# Side-chain swaps in a minibinder against a DUF1877 protein

The target was a DUF1877 domain-containing protein from Bacillales.

Target sequence: MGMVGAYMRVSSEELTELLQEPDRFEELLEDEERQTDIDKAWHGLYFLLTGETDLDEIDRHSLGKAVFGGDVIDGETGLAYLTPREVEDLSTRLQYIELEALEARYDVTTMNEQELYPFEREWGLEEKQYLLDQFNELKRVFAQASREREALVTWIG

Starting binder sequence: DEESRRELARIVVRIMDALTRQEFANGRFEFWREFHRELKRGRKSFDDLIDMGMDFLEDQREEADDEEREIIDEYYDELERLRRRR

Predicted structure:
Amino acid sequence: MGMVGAYMRVSSEELTELLQEPDRFEELLEDEERQTDIDKAWHGLYFLLTGETDLDEIDRHSLGKAVFGGDVIDGETGLAYLTPREVEDLSTRLQYIELEALEARYDVTTMNEQELYPFEREWGLEEKQYLLDQFNELKRVFAQASREREALVTWIG
Amino acid sequence: DEESRRELARIVVRIMDALTRQEFANGRFEFWREFHRELKRGRKSFDDLIDMGMDFLEDQREEADDEEREIIDEYYDELERLRRRR
Repeated sequence: MGMVGAYMRVSSEELTELLQEPDRFEELLEDEERQTDIDKAWHGLYFLLTGETDLDEIDRHSLGKAVFGGDVIDGETGLAYLTPREVEDLSTRLQYIELEALEARYDVTTMNEQELYPFEREWGLEEKQYLLDQFNELKRVFAQASREREALVTWIG
Repeated sequence: DEESRRELARIVVRIMDALTRQEFANGRFEFWREFHRELKRGRKSFDDLIDMGMDFLEDQREEADDEEREIIDEYYDELERLRRRR
């Protein structure tokens, strides 16, 4: 359990309908095949992708949108979204990130001192591999959505 | 002190893990963002940080069902015990 970074693939039409009536998202949640997540990796991956430890201005770095989404659908639920064009752009950028370059940004001292979620356990060697595994999952969801010309709905839940 | 702040932070993480409402958890994420910021900045006292956690629990309690209210009350008491130990 805990706060999980989650994604749902939706069509452009579904996104348009959702923007008009956000309550329809409950119906979409029943389709588990279009859902995926990066577990509790969202803060760690945000740091690796953007260099930021703070969550104050999560939209400052464009790669941060791969973690937290873009514009807000509904402030009450915290749903955000990425259009199919945004998904395609981010998928391309994520694919060009060499895994070794991302791994080189892993900084035990900073991540523990800045108490990146979920800091209940210290960030160490096993947690590095965990983040790299979840980064591959992040690439997979964006690549799949990009291939299908889908939007993504995102939330921390 | 730092030990007490880390213990408080661990309790807050456990609260985030325990309150998994059927509704979207935006309130949890928004609270975490604010709590994490204040924890890092060091401007708030330990009592102020405890108050942040208690205020969050009170807000969640307003719309919680009976099971959630029991969980909330237990964590509220845990925060009270932590405050008194200092």

Nothing was measured in a lab: the structures were predicted, and each effect was judged from the computed interface.

## 1. R28S

The swap R28S, in the binder's second helix, was computed to be unfavorable. Arginine had rested against target M3 and hydrogen-bonded to the backbone of target G157. Serine kept the M3 contact but lost the bond, probably because it was too short to reach.

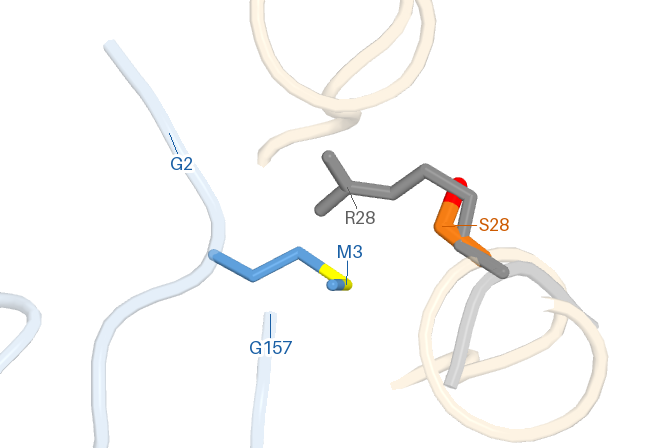
R28S is shown with the old side chain in gray, the new one in orange and target G2, M3 and G157 in blue. Each close-up shows one of several predicted models, with close polar atoms joined by dashes; the text counts only contacts that most of the models share.

## 2. R10I/F29L

The R10I/F29L variant was a far poorer predicted binder than the starting design. Binder R10, in the first helix, had only grazed target F119, whereas F29, in the second, had nestled among the target's hydrophobic W42, F68 and I156. The variant could not be placed reliably on the target. Losing the ring seemed the likelier cause, but the pair did not separate the two effects.

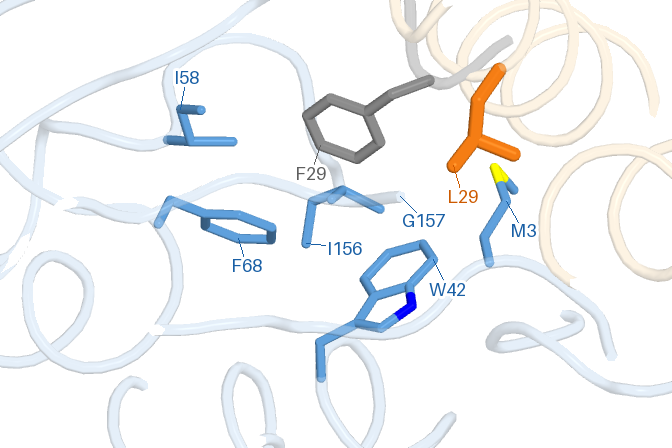
F29L is overlaid on the earlier design's pose, near target W42, I58, F68 and I156.

## 3. D17T/W32T

Together, D17T/W32T were computed to be strongly unfavorable. In the first helix, binder D17 had touched target G2 and formed a salt bridge with target K40. In the second, W32 had lain against target M3, Y117 and F119. No dependable binding pose emerged, and the missing charge, the missing ring or both could have been responsible.

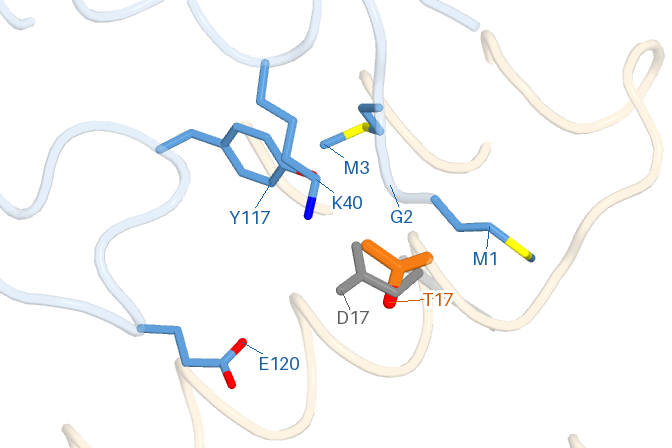
D17T is laid onto the earlier design's pose, beside target G2, K40, Y117 and E120.

## 4. A25S

A25S gave a better predicted binder and replaced the starting design as the incumbent. In the binder loop between the first two helices, alanine had brushed target I156 and G157, while serine brushed target E76 and T77 instead. A hydroxyl may have suited those polar neighbors, though such faint contacts did not explain the gain.

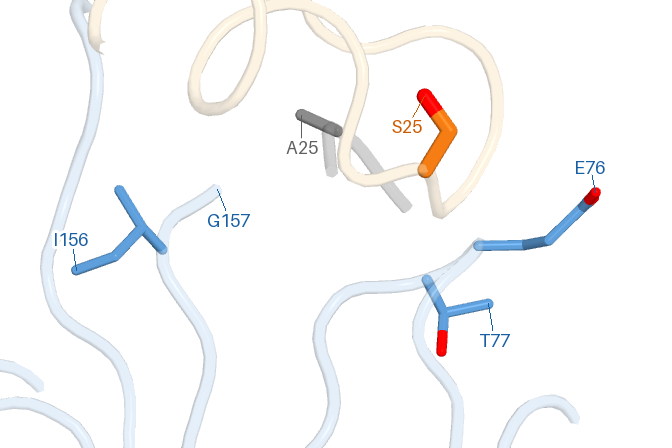
A25S appears with target E76, T77, I156 and G157.

## 5. V13K

With V13K, the design became a far poorer predicted binder. Valine, on the binder's first helix, had sat against P118 and E120 in a target loop. Lysine might have paired with that glutamate, yet the variant had no trustworthy pose. A long, charged side chain plausibly fitted badly where a compact, nonpolar one had been.

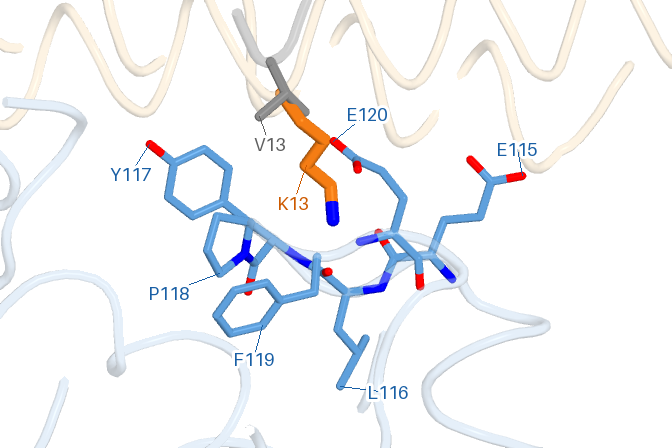
V13K is superimposed on the earlier design's pose, alongside target Y117, P118, F119 and E120.

## 6. F24H/N26M

The double swap F24H/N26M was computed to be unfavorable. From the binder loop, F24 had covered target F25, L29, T77 and L79, a largely nonpolar patch that the more polar histidine only skimmed. Binder N26, early in the second helix, had shared a backbone hydrogen bond with target E76 and touched target T77 and G78. Methionine kept only G78. Both positions lost contacts, so neither could be singled out.

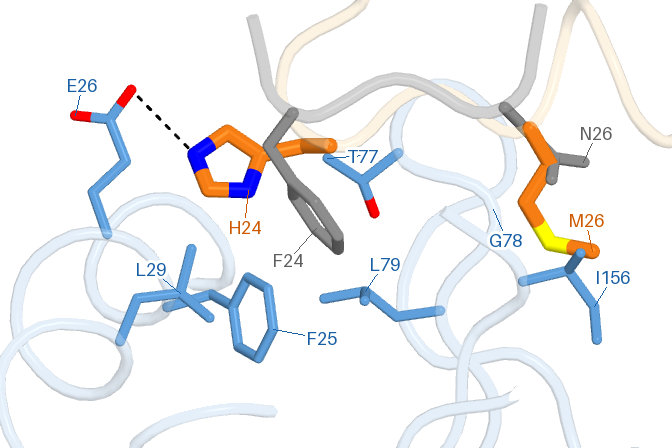
F24H/N26M is shown with target F25, L29, T77, G78 and L79.

## 7. D17S/N26D

D17S/N26D made a much poorer predicted binder. In the incumbent, binder D17 hydrogen-bonded to target Y117 as well as pairing with target K40. Serine removed that charge, while aspartate at binder position 26 added one near the target's acidic E76. Either could have hurt, and the modelled complex was too uncertain to show new contacts.

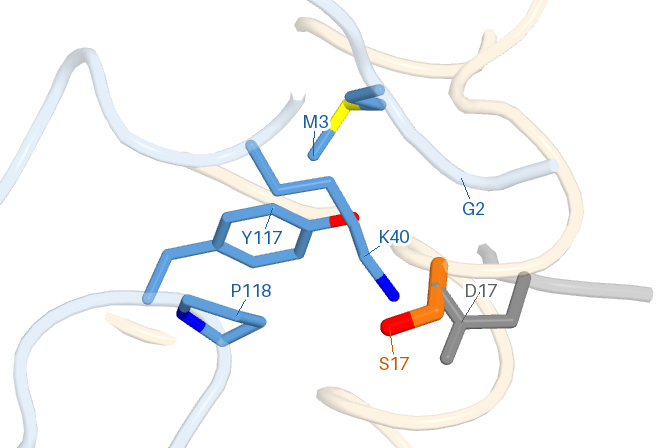
D17S is placed on the earlier design's pose, near target G2, K40 and Y117.

## 8. F29L

On its own, F29L was computed to be strongly unfavorable. The binder's phenylalanine had occupied a pocket lined by target W42, I58, F68 and I156, and with leucine no reliable pose remained. Hydrophobicity alone was apparently not enough, and the pocket seemed to need the larger, flat ring. This swap could also have accounted for the outcome of variant 2.

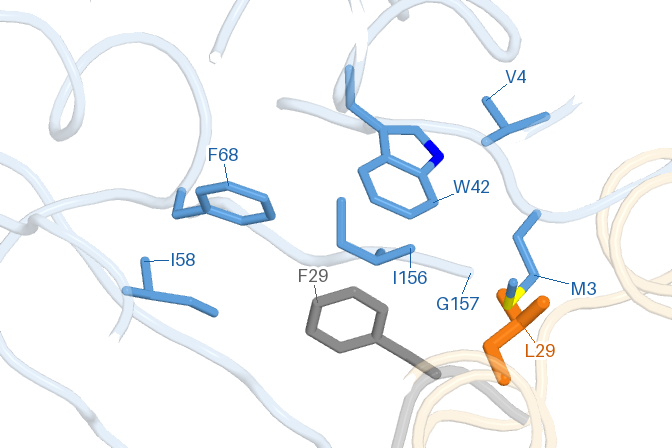
F29L is overlaid on the earlier design's pose, among target M3, W42, I58, F68 and I156.

## 9. G27K/H36Y

G27K/H36Y was computed to be favorable, and both swaps joined A25S in the incumbent. In the binder's second helix, neither residue at position 27 made lasting contact with the target. At position 36, tyrosine kept histidine's contact with target H43 and its hydrogen bond to the target Q114 backbone, and added packing against target L55 and Q114. Elsewhere, binder R10 met target F119 and binder F29 met target M3. The larger ring offered a plausible explanation, but replacing flexible glycine could also have steadied the helix.

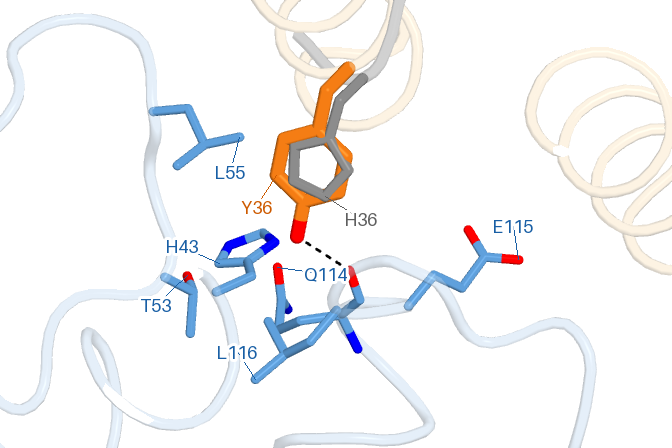
H36Y appears with target H43, L55, Q114 and E115.

## 10. N26Y/Y36R

Against the new incumbent, N26Y/Y36R was a poorer predicted binder. Binder Y26 still touched target T77 and G78 but lacked the backbone bond to E76, and binder F24 slipped off target L79. Binder R36 retained target H43 and L55 and bonded to the backbones of target T53, Q114 and E115, but no longer packed against Q114. The extra hydrogen bonds apparently did not offset the combined losses.

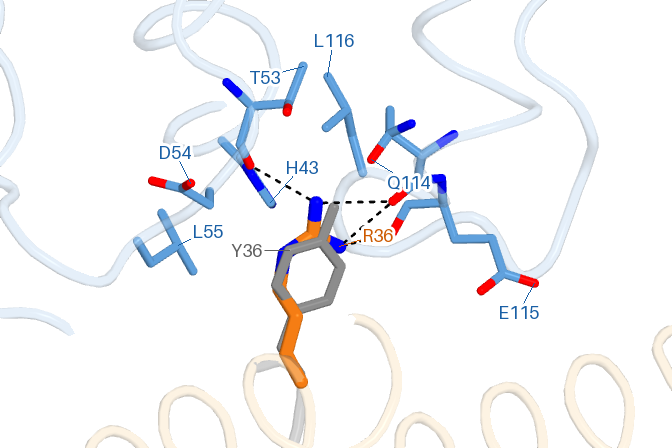
Y36R is drawn with target H43, T53, L55, Q114 and E115.

## 11. W32Y

W32Y yielded a better predicted binder and was carried forward. The binder's tryptophan had contacted target M3, Y117 and F119. Tyrosine kept M3 and Y117, gave up F119 and reached target W42 and L55. Binder K40 also gained a hydrogen bond to the target Q114 backbone. The slimmer ring may have settled more snugly beside the pocket holding binder F29.

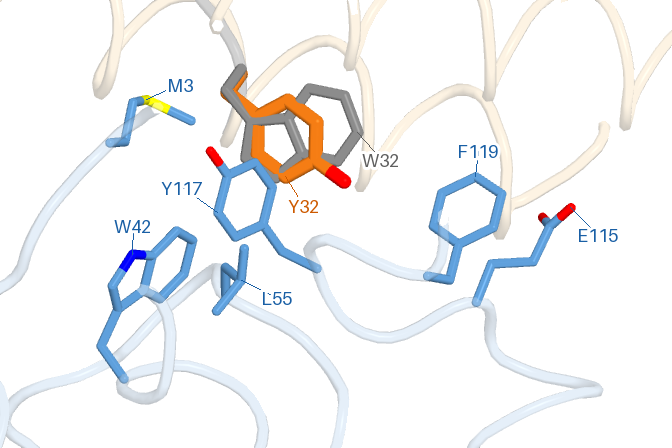
W32Y is shown among target M3, W42, L55, Y117 and F119.

## 12. D17I

The computed effect of D17I was strongly unfavorable. Binder D17 had lain near the like-charged target E120, so removing its charge might have eased some repulsion. However, isoleucine could supply neither the salt bridge to target K40 nor the hydrogen bond to target Y117, and no convincing pose was found. Those polar partners probably outweighed any repulsion.

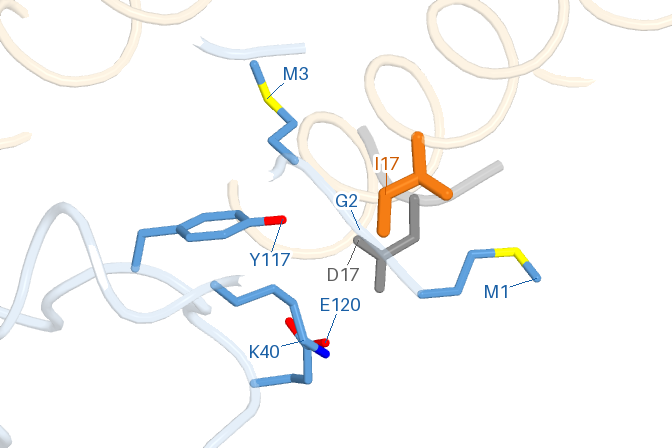
D17I appears beside target G2, K40, Y117 and E120.

## 13. D17P

D17P produced a far poorer predicted binder. Proline rested against target M1 and G2 but lost the links to target K40 and Y117. Binder V13 and N26 picked up contacts, while binder T20 left target M1 and F24 left target T77 and L79. Proline may have strained the helix, but the loss common to every swap at this position was the carboxylate.

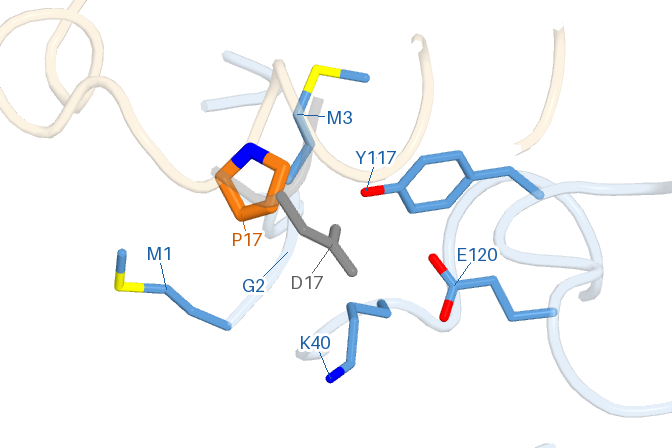
D17P is drawn with target M1, G2, K40 and Y117.

## 14. N26R

N26R was computed to be unfavorable. Arginine only brushed target T77, losing asparagine's packing on target T77 and G78 and the backbone bond to E76. Binder T20 also parted from target M1, and binder F24 from target T77 and L79. Since a bond between backbones involves no side chain, the bulkier residue probably acted by displacing this stretch of the binder.

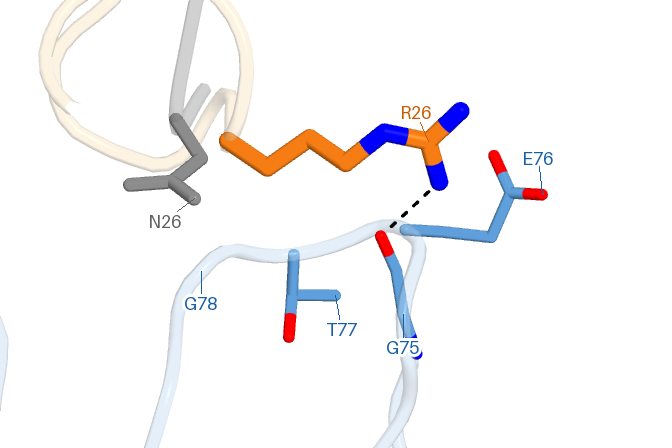
N26R is shown near target G75, E76, T77 and G78.

## 15. Y36V

The Y36V variant was a poorer predicted binder. Tyrosine had spanned target H43, L55 and Q114, whereas valine made no persistent target contact and was presumably too short. Contacts also shifted farther away: binder N26 traded its bond with target E76 for bonds with T77 and G78, and binder V13 lost target P118.

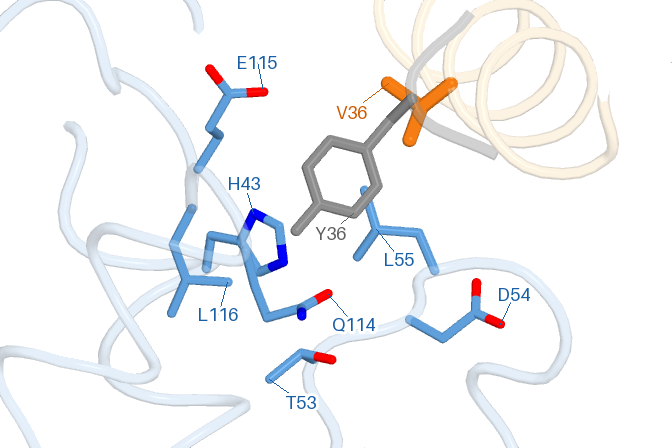
Y36V appears with target H43, L55 and Q114.

## 16. R37H

R37H was computed to be roughly neutral, so the incumbent stayed. On the binder's second helix, arginine had leaned on target D56. Histidine kept that contact and added packing and a hydrogen bond with target D54. Binder R6 and Y36 gained contacts too, but binder F24 lost target F25, T77 and L79, so gains and losses may have canceled.

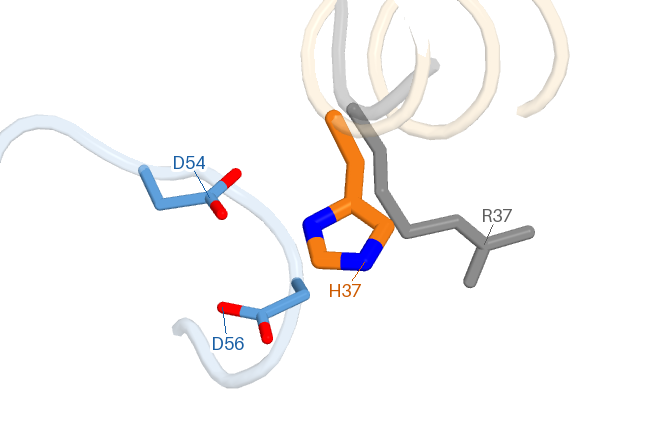
R37H is drawn beside target D54 and D56.

## 17. M16E

M16E, in the binder's first helix, resulted in a poorer predicted binder. Both side chains lay against target M3, so the contacts alone did not explain the difference. A likely cost was shielding a charged group from water next to a nonpolar partner.

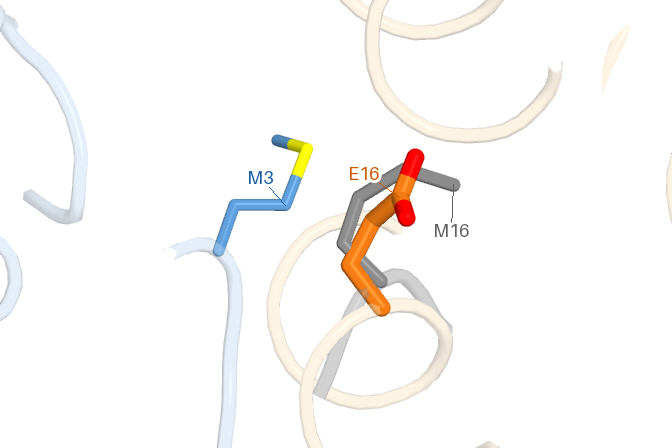
M16E is shown with target M3.

## 18. R28T

The swap R28T was computed to be unfavorable. Like serine earlier, threonine kept the contact with target M3 but lost the hydrogen bond to the target G157 backbone. Binder T20 also moved from target M1 to G157. Both swaps suggested that a short hydroxyl side chain could not replace arginine's reach and charge.

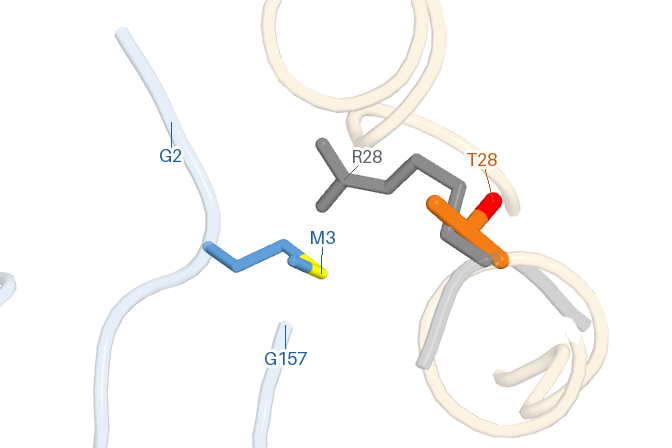
R28T appears with target G2, M3 and G157.

## The final design and what the target wanted

The best design carried A25S/G27K/W32Y/H36Y. It was a far better predicted binder than the start, with a confidently modelled interface.

Final binder sequence: DEESRRELARIVVRIMDALTRQEFSNKRFEFYREFYRELKRGRKSFDDLIDMGMDFLEDQREEADDEEREIIDEYYDELERLRRRR

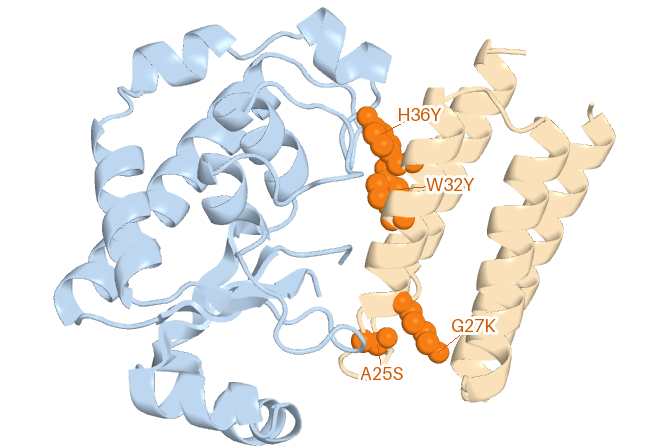
The whole final complex is shown with the target in pale blue, the binder in pale orange and the side chains that differ from the start as orange spheres.

The predictions favored an aromatic face on the binder's second helix: phenylalanine at 29 for the target's W42, I58, F68 and I156 pocket, tyrosine at 32 against target M3, W42, L55 and Y117, and tyrosine at 36 reaching target H43, L55 and Q114. On the first helix, they favored aspartate at 17 for target K40 and Y117, a compact nonpolar valine at 13, and methionine at 16 against target M3.

Around this core, they preferred binder R28 for its reach to target G157, N26 beside the target's E76–G78 loop, and probably F24 on the target's F25 and L79 patch, although F24 was never changed alone. Serine was preferred to alanine at 25, and position 37 accepted histidine.

The changes to avoid, by these predictions, were removing the binder's carboxylate at 17, introducing charge at 13 or 16, adding bulk at 26, and shortening the side chains at 28, 29 or 36.